# Fitting a helical minibinder to a sulphotransferase

The site considered here, on a sulphotransferase Stf0 domain-containing protein, mixes aromatic and aliphatic side chains with acidic and basic ones. A binder must cover the greasy surface while compensating any charged group that it cuts off from water.

Target sequence: MRPRQSYTIWFAQRTGSTLLYAALASTGLAGRPGEWLLTDQDQSSAGLPELQEIWRRGTTPNGVFGVKCSWDGPLFEQWFGVFRKASPLPQDASRPVVWDSAFPNGKHIFMTRRNKVRLAVSWWRAIVSGEWHRVHGQPPLQADLADRYDFAAIRHLLLEADLREAAVQEFFSQGDITPLTLVYEDFVANYEETVHRVLDFLDLGEAPVLQPHYDRIADEVAEAWVQRFRQESQSGWTKRIW

Starting minibinder, 64 residues: MSKEEIREKVKEYFNNPDMDQLALSFIRFLQSLTRDSDDPEIRELANKSAKAMMREYRRREEEK

Computed backbone of the complex, before any changes:
Amino acid sequence: MRPRQSYTIWFAQRTGSTLLYAALASTGLAGRPGEWLLTDQDQSSAGLPELQEIWRRGTTPNGVFGVKCSWDGPLFEQWFGVFRKASPLPQDASRPVVWDSAFPNGKHIFMTRRNKVRLAVSWWRAIVSGEWHRVHGQPPLQADLADRYDFAAIRHLLLEADLREAAVQEFFSQGDITPLTLVYEDFVANYEETVHRVLDFLDLGEAPVLQPHYDRIADEVAEAWVQRFRQESQSGWTKRIW
Amino acid sequence: MSKEEIREKVKEYFNNPDMDQLALSFIRFLQSLTRDSDDPEIRELANKSAKAMMREYRRREEEK
Repeated sequence: MRPRQSYTIWFAQRTGSTLLYAALASTGLAGRPGEWLLTDQDQSSAGLPELQEIWRRGTTPNGVFGVKCSWDGPLFEQWFGVFRKASPLPQDASRPVVWDSAFPNGKHIFMTRRNKVRLAVSWWRAIVSGEWHRVHGQPPLQADLADRYDFAAIRHLLLEADLREAAVQEFFSQGDITPLTLVYEDFVANYEETVHRVLDFLDLGEAPVLQPHYDRIADEVAEAWVQRFRQESQSGWTKRIW
Repeated sequence: MSKEEIREKVKEYFNNPDMDQLALSFIRFLQSLTRDSDDPEIRELANKSAKAMMREYRRREEEK
């Protein structure tokens, strides 16, 4: 069934997307904004049945659909193809028009983070430790990670996060879309207020905001890696803009 | 990250059924390596690994 109202959470890793998902899902009114577009399957023959399955997974009984996405060029090229097949659109319809046809009455939320170095460090730390989220009240993972610092990996993830954000910003620009922008540092400092702002933006009224189920993962190793990365990335000025 | 490290992380995910919260960040890292690694063997391994993990992630989500 085609949803009455849709929204998309556009995120890079380590910007609080899981925290926002948990808050919105707990209301039962804000769709089910999962990662419904993440797939290993070739979509070349896909069409409306695949879109209908996405709608089914992401829509709550009140007709609100949610999805959260991190832009990956090849994957999204396939999905735009699917969505074109699912709707009678002009052959030259832009990507935002195609998206709007698939996810009607859509609103857009853009999640970002001010401290990009810490984003990339957090991403790499999660990869090497395996600790993606800590359940509230559990002790932190006690692994010694000091020897898992990797400048090239962290630099790669920093660039990947920036490129994913740039792709989403171009998508917004092409469609004249003004998203609700959530900055990670402000979100975690003003959690309940931010969730209420999102609910208001989605026209979902007031709902009780449950405390987060997950703790932030932080440790002194991560901060040391941030300082080390900045030191190393800023040496040899002649090959960098920063 | 070496080929061996990629294989070990994939095994860690598959061997831990309670890690259905294993961050999609690793899958996205593998997608980026598929595009950007200078080593064609790493690109091939990253691509296969990402697909295998995405398949398992979807299977676990369907069981919820």

All structures are computed, and every gain, loss or tie in binding is a prediction rather than a measurement. Each variant is made from the running best, initially the starting design, and compared with it. Swaps always name binder residues.

## Helices 2 and 3 across the site

Problem: Binder Met54 lies against the target loop of Leu38, Thr39 and Asp40. What does M54R do?

Solution: Predicted affinity falls, and the swap is dropped. No reliable complex emerges, but arginine may cover Leu38 less well than methionine, despite the acid nearby.

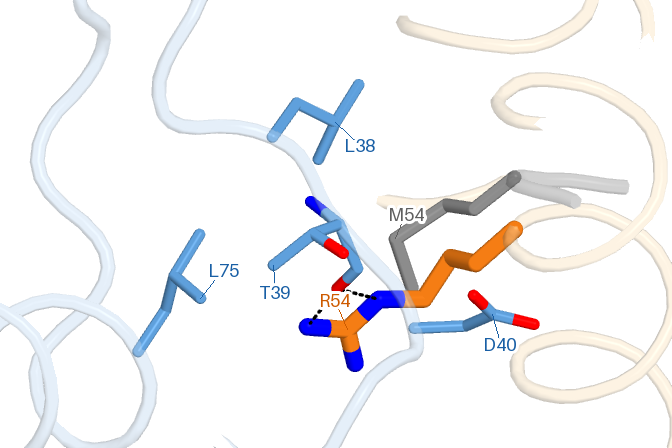
M54R near target Leu38, Thr39 and Asp40, with the old side chain gray, the new one orange and target residues blue. In every panel, a dashed line is a polar contact in that particular model; the text counts only contacts that most of the models share.

Problem: Binder Ala23 has no steady contact, while Phe29 nestles among target Trp124, Ile127, His156 and Leu157. How do A23S and F29H fare together?

Solution: The pair ranks worse and is set aside, with its placement uncertain. Polar histidine plausibly suits this largely hydrophobic patch poorly, though A23S may contribute.

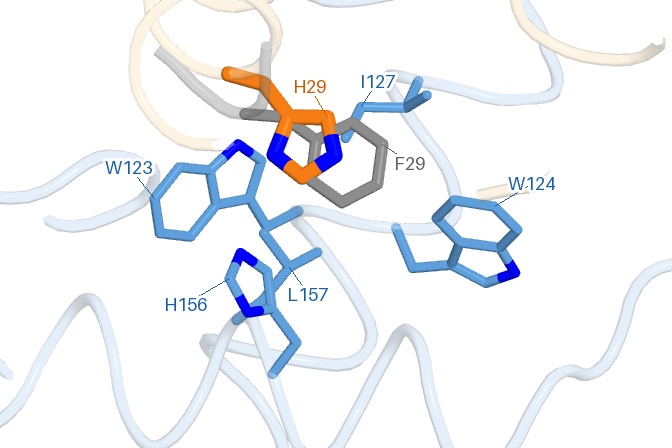
F29H among target Trp124, Ile127, His156 and Leu157.

Problem: Binder Arg35 forms salt bridges with target Asp72 and Glu160, touches Pro74 and lies near Arg164. Binder Arg58 pairs with target Asp40. What follows from R35D with R58Y?

Solution: This variant is predicted to bind more weakly, so the start remains the running best. There is no trustworthy pose to inspect. Placing aspartate beside two target acids is a likely cost, but neither swap is tested alone.

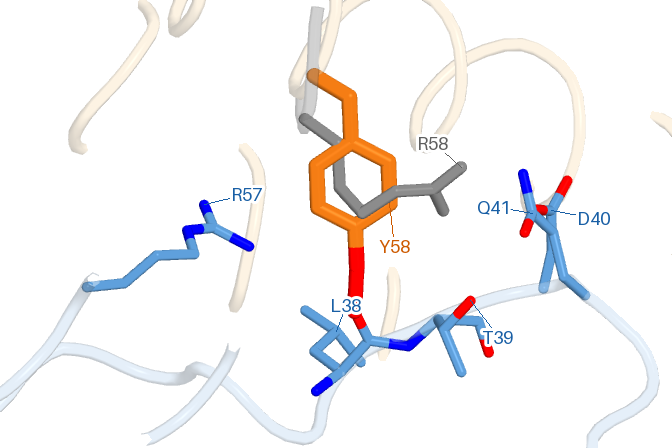
R58Y near target Leu38, Asp40 and Arg57.

## The middle of helix 2

Problem: Binder Ser25 hydrogen-bonds to target Gln13 and has a backbone hydrogen bond with Trp123. How does S25D compare?

Solution: Predicted affinity rises, and S25D enters the running best. Asp25 keeps those bonds, rests against target Trp123 and Trp132, and forms a salt bridge with Arg14. That charge pairing probably explains the gain.

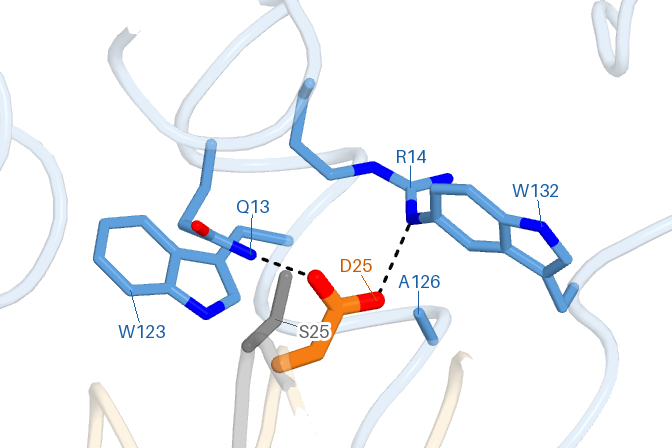
S25D beside target Gln13, Arg14, Trp123 and Trp132.

Problem: Binder Arg28 has a salt bridge to target Glu35, a hydrogen bond to Gln13, and contacts with Ser70 and the likewise positive Arg164. What happens with R28A?

Solution: The variant is predicted to bind more tightly and becomes the running best. Ala28 fits against target Gln13 and Trp123, with a backbone hydrogen bond to Arg164. Elsewhere, binder Asp25 loses its hydrogen bond to target Gln13, and binder Arg58 its bridge to target Asp40. Relief from crowding and repulsion seems to outweigh the lost polar contacts.

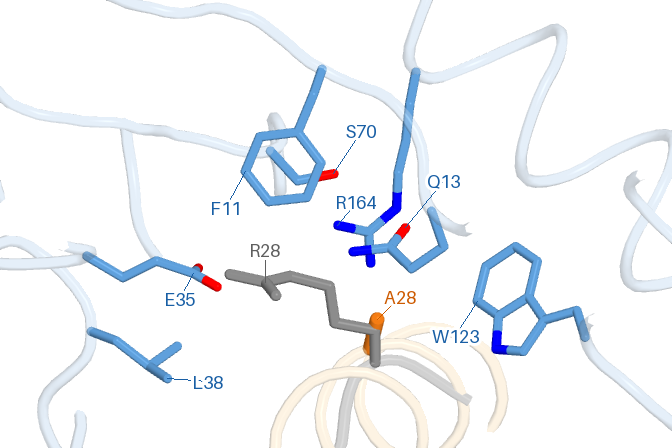
R28A amid target Gln13, Glu35, Trp123 and Arg164.

Problem: Binder Phe29 now contacts target Ile127, His156 and Leu157. What is the effect of F29A?

Solution: Predicted binding is far weaker, and Phe29 stays. No convincing pose is found. A methyl group presumably leaves bare the hydrophobic surface that the ring covers.

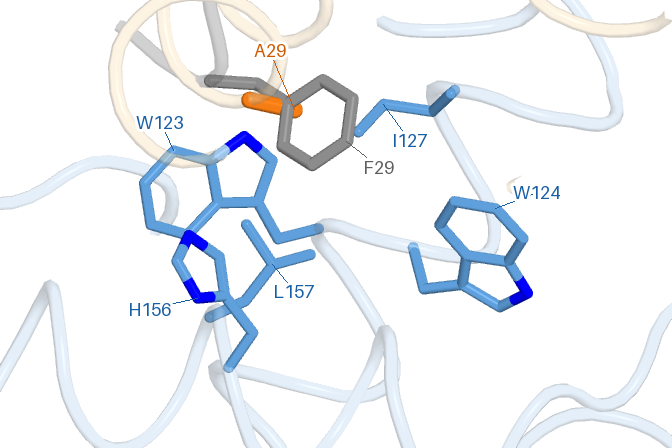
F29A facing target Ile127, His156 and Leu157.

Problem: Binder Leu33 only grazes target His156. Where does L33S rank?

Solution: It ranks far worse, yields no dependable complex and is discarded. So slight a contact does not explain the loss. Leucine may instead support the binder's own fold, since serine is poorer at both forming helices and filling a core.

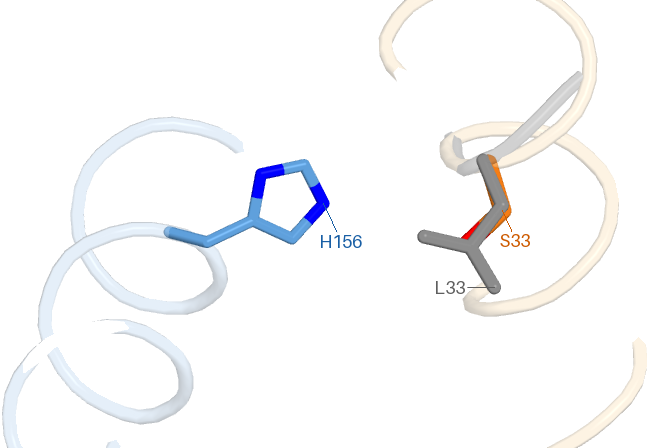
L33S near target His156, with the variant laid onto the earlier design's pose.

Problem: Binder Ala28 touches target Gln13 and Trp123 and has a backbone hydrogen bond with Arg164. What does A28E bring?

Solution: The variant is expected to be a much weaker binder, so alanine remains. Its pose is unresolved, but both long, charged residues now trail alanine here. The spot is probably tight, and with target Glu35 and Arg164 nearby, either charge meets its like.

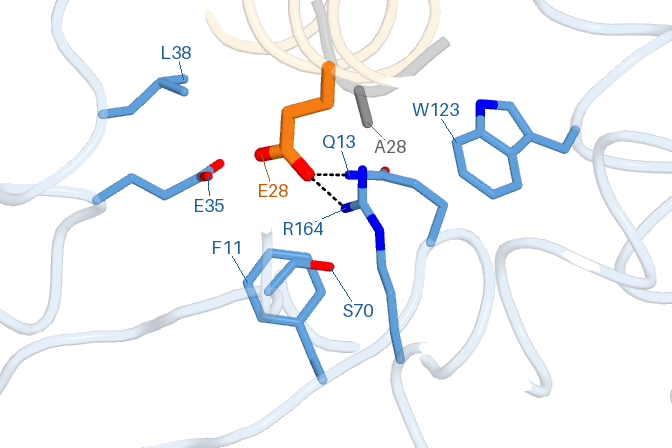
A28E amid target Gln13, Glu35, Trp123 and Arg164.

## Around the perimeter

Problem: Binder Glu5, in helix 1, makes a salt bridge with target Arg148. How does E5D fare?

Solution: Predicted affinity is about the same, and the running best stands. The shorter Asp5 has no steady target contact, suggesting that this bridge adds little, as is common where water competes for the charges.

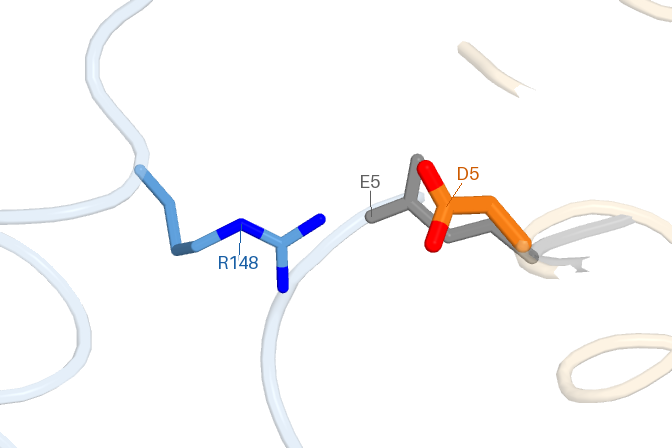
E5D near target Arg148.

Problem: Binder Glu61, in helix 3, brushes target Trp36 and Arg57. What comes of E61S?

Solution: The variant ranks about level and is not kept. Ser61 just reaches target Arg57. Binder Gln21 stops packing against target Thr18, and binder Glu62 no longer sits near target Glu53. Position 61 appears too lightly engaged to matter much.

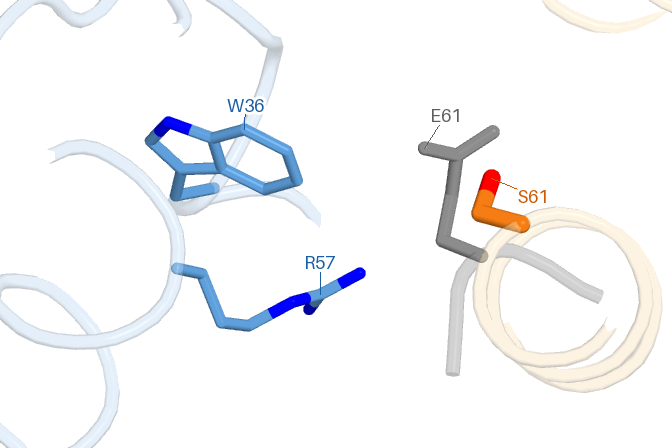
E61S beside target Trp36 and Arg57.

Problem: Binder Gln21 touches and hydrogen-bonds to target Thr18. What does Q21N do?

Solution: Predicted binding hardly changes, and Gln21 is retained. Asn21 loses the hydrogen bond but lies against target Thr18 and Trp132, perhaps an even trade.

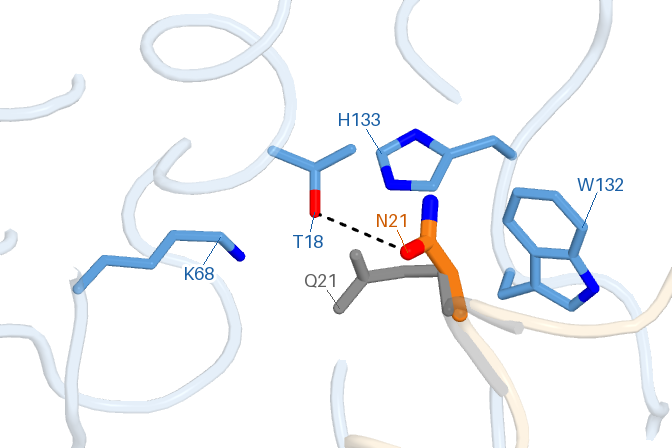
Q21N near target Thr18, Trp132 and His133.

## Helix 2 and its neighbouring helices

Problem: Binder Phe29 meets target Ile127, His156 and Leu157, while binder Glu62 pairs with target Arg57 close to the acidic Glu53. How do F29Y and E62D compare?

Solution: Together they rank better, and both are carried forward. Tyr29 keeps the ring's contacts and adds target Trp124. Asp62 holds the bridge to target Arg57 while clearing Glu53 in this model. Broader packing, reduced repulsion or both could be responsible.

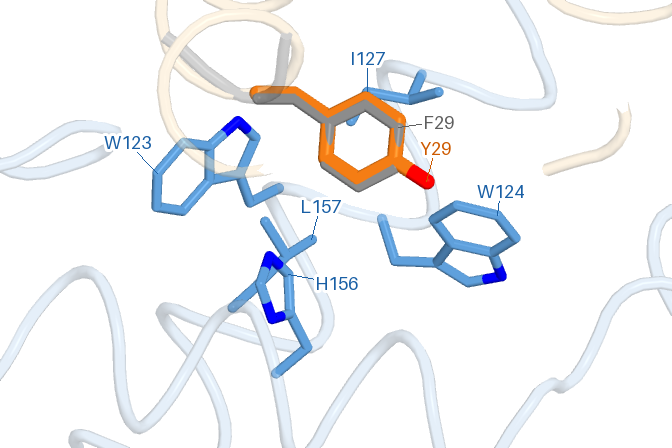
F29Y among target Trp124, Ile127, His156 and Leu157.

Problem: Binder Asp25 pairs with target Arg14 and contacts Gln13 and Trp123. Binder Gln31 touches target Asp72 and hydrogen-bonds to Arg164. What follows from D25N with Q31F?

Solution: Predicted affinity falls sharply, and neither swap is kept. The binder cannot be placed reliably. Asparagine lacks the charge for a salt bridge and phenylalanine lacks glutamine's hydrogen-bonding amide, so either could be costly.

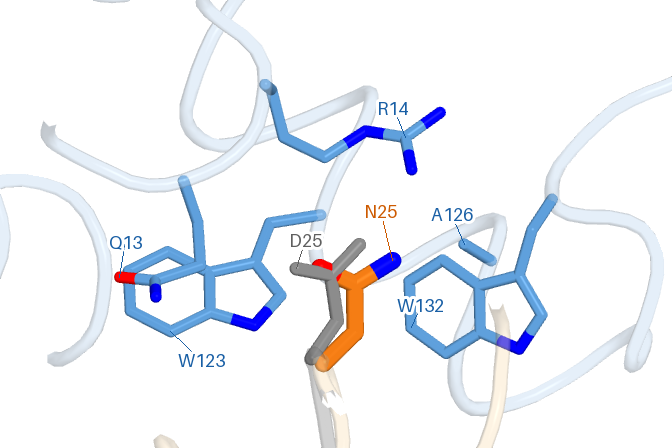
D25N near target Gln13, Arg14 and Trp123, with the variant laid onto the earlier design's pose.

Problem: Binder Asp25 still pairs with target Arg14, and binder Arg55 lies against target Asp40 in a salt bridge. What happens with D25L and R55A?

Solution: This variant ranks far worse, leaving the running best unchanged. No credible pose results. Removing charge pairs from separate parts of the interface is the likely cause, though each swap's share is unknown.

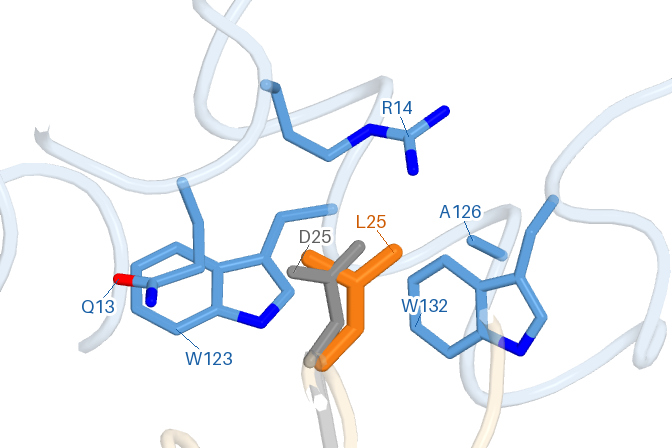
D25L near target Arg14, Trp123 and Trp132, with the variant overlaid on the earlier design's pose.

Problem: With binder Asp25 again beside target Gln13, Arg14 and Trp123, what does D25E do?

Solution: Predicted binding holds roughly steady, and Asp25 stays. Glu25 preserves the bridge to target Arg14 and the backbone bond with Trp123, while binder Ile27 gains contact with target Leu38. Charge seems to matter more than length here.

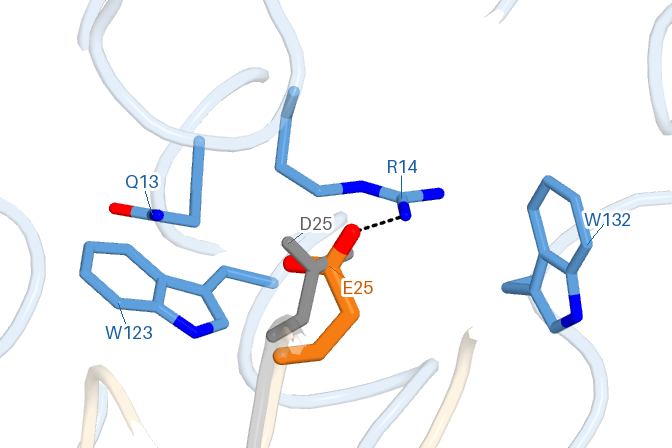
D25E beside target Gln13, Arg14 and Trp123.

Problem: Binder Arg58 now rests against target Arg57. How does R58M fare?

Solution: The variant is expected to be a stronger binder and takes over as the running best. Met58 lies against target Trp36 and Arg57. Binder Met19 reaches target Trp132, and binder Asp62 gains a bridge to target Arg56, though it also nears Glu53. Methionine probably helps by removing repulsion while offering the tryptophan a flexible, nonpolar partner.

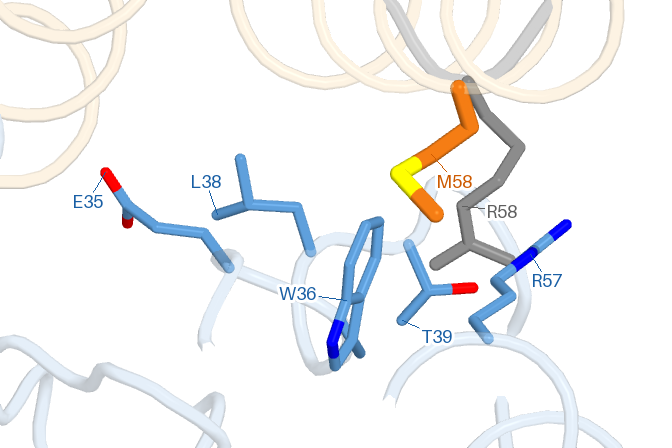
R58M near target Trp36, Leu38 and Arg57.

Problem: Binder Lys9 hydrogen-bonds to the backbone of target Ile127 and Ser129 and leans on Trp132. Binder Arg55 pairs with target Asp40. What comes of K9R with R55N?

Solution: The pair is predicted to bind much more weakly and is dropped. The binder shifts, leaving Arg9 without a steady partner and Asn55 bonded to the backbone of target His213. Binder Glu12, Met54 and Met58 lose their packing against target Trp132, Thr39 and Trp36, respectively. Either original residue, or both, may help hold the binder in position.

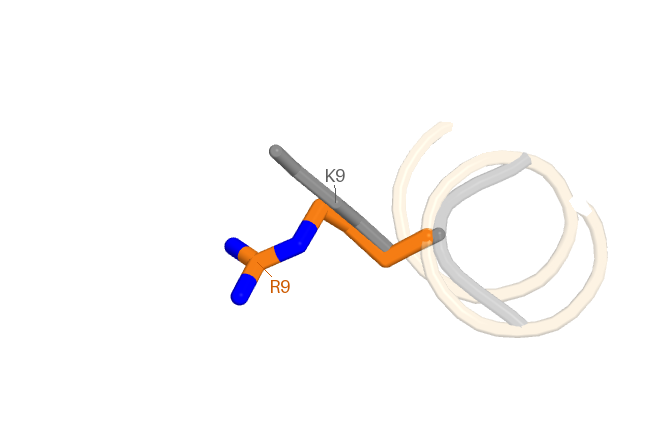
K9R with the old binder laid onto the new pose and no target residue close enough to draw.

## What this target wants

The overall best design carries S25D, R28A, F29Y, R58M and E62D. It ranks far better than the start, and its interface is predicted with confidence.

Final sequence: MSKEEIREKVKEYFNNPDMDQLALDFIAYLQSLTRDSDDPEIRELANKSAKAMMREYMRREDEK

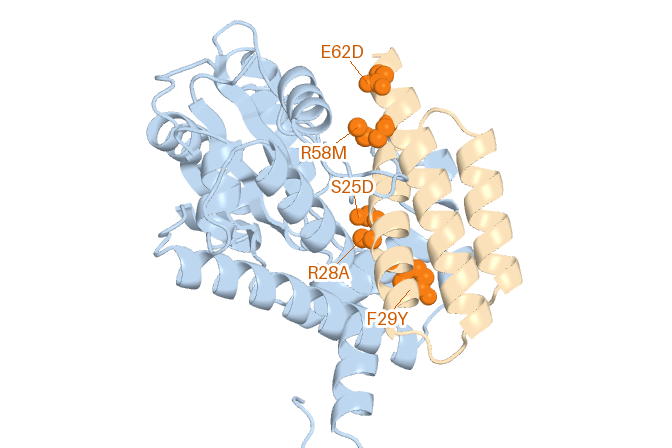
The final complex, with the target pale blue, the binder pale orange and side chains that differ from the start as orange spheres.

On binder helix 2, the predictions favor an acid at 25 for target Arg14, a small neutral residue at 28, and a large aromatic ring at 29 for the patch around target Ile127 and Leu157. They also favor leucine at 33, possibly for the fold. On helix 3, they prefer methionine to arginine at both 54 and 58, facing target Leu38 and Trp36.

Paired swaps give less direct support for keeping binder Lys9, Gln31, Arg35 and Arg55, and for combining Tyr29 with Asp62. Binder positions 5, 21 and 61 tolerate the swaps tried. The predictions argue against long charged side chains at 28, losing the ring at 29 and, more tentatively, removing the charge at 25.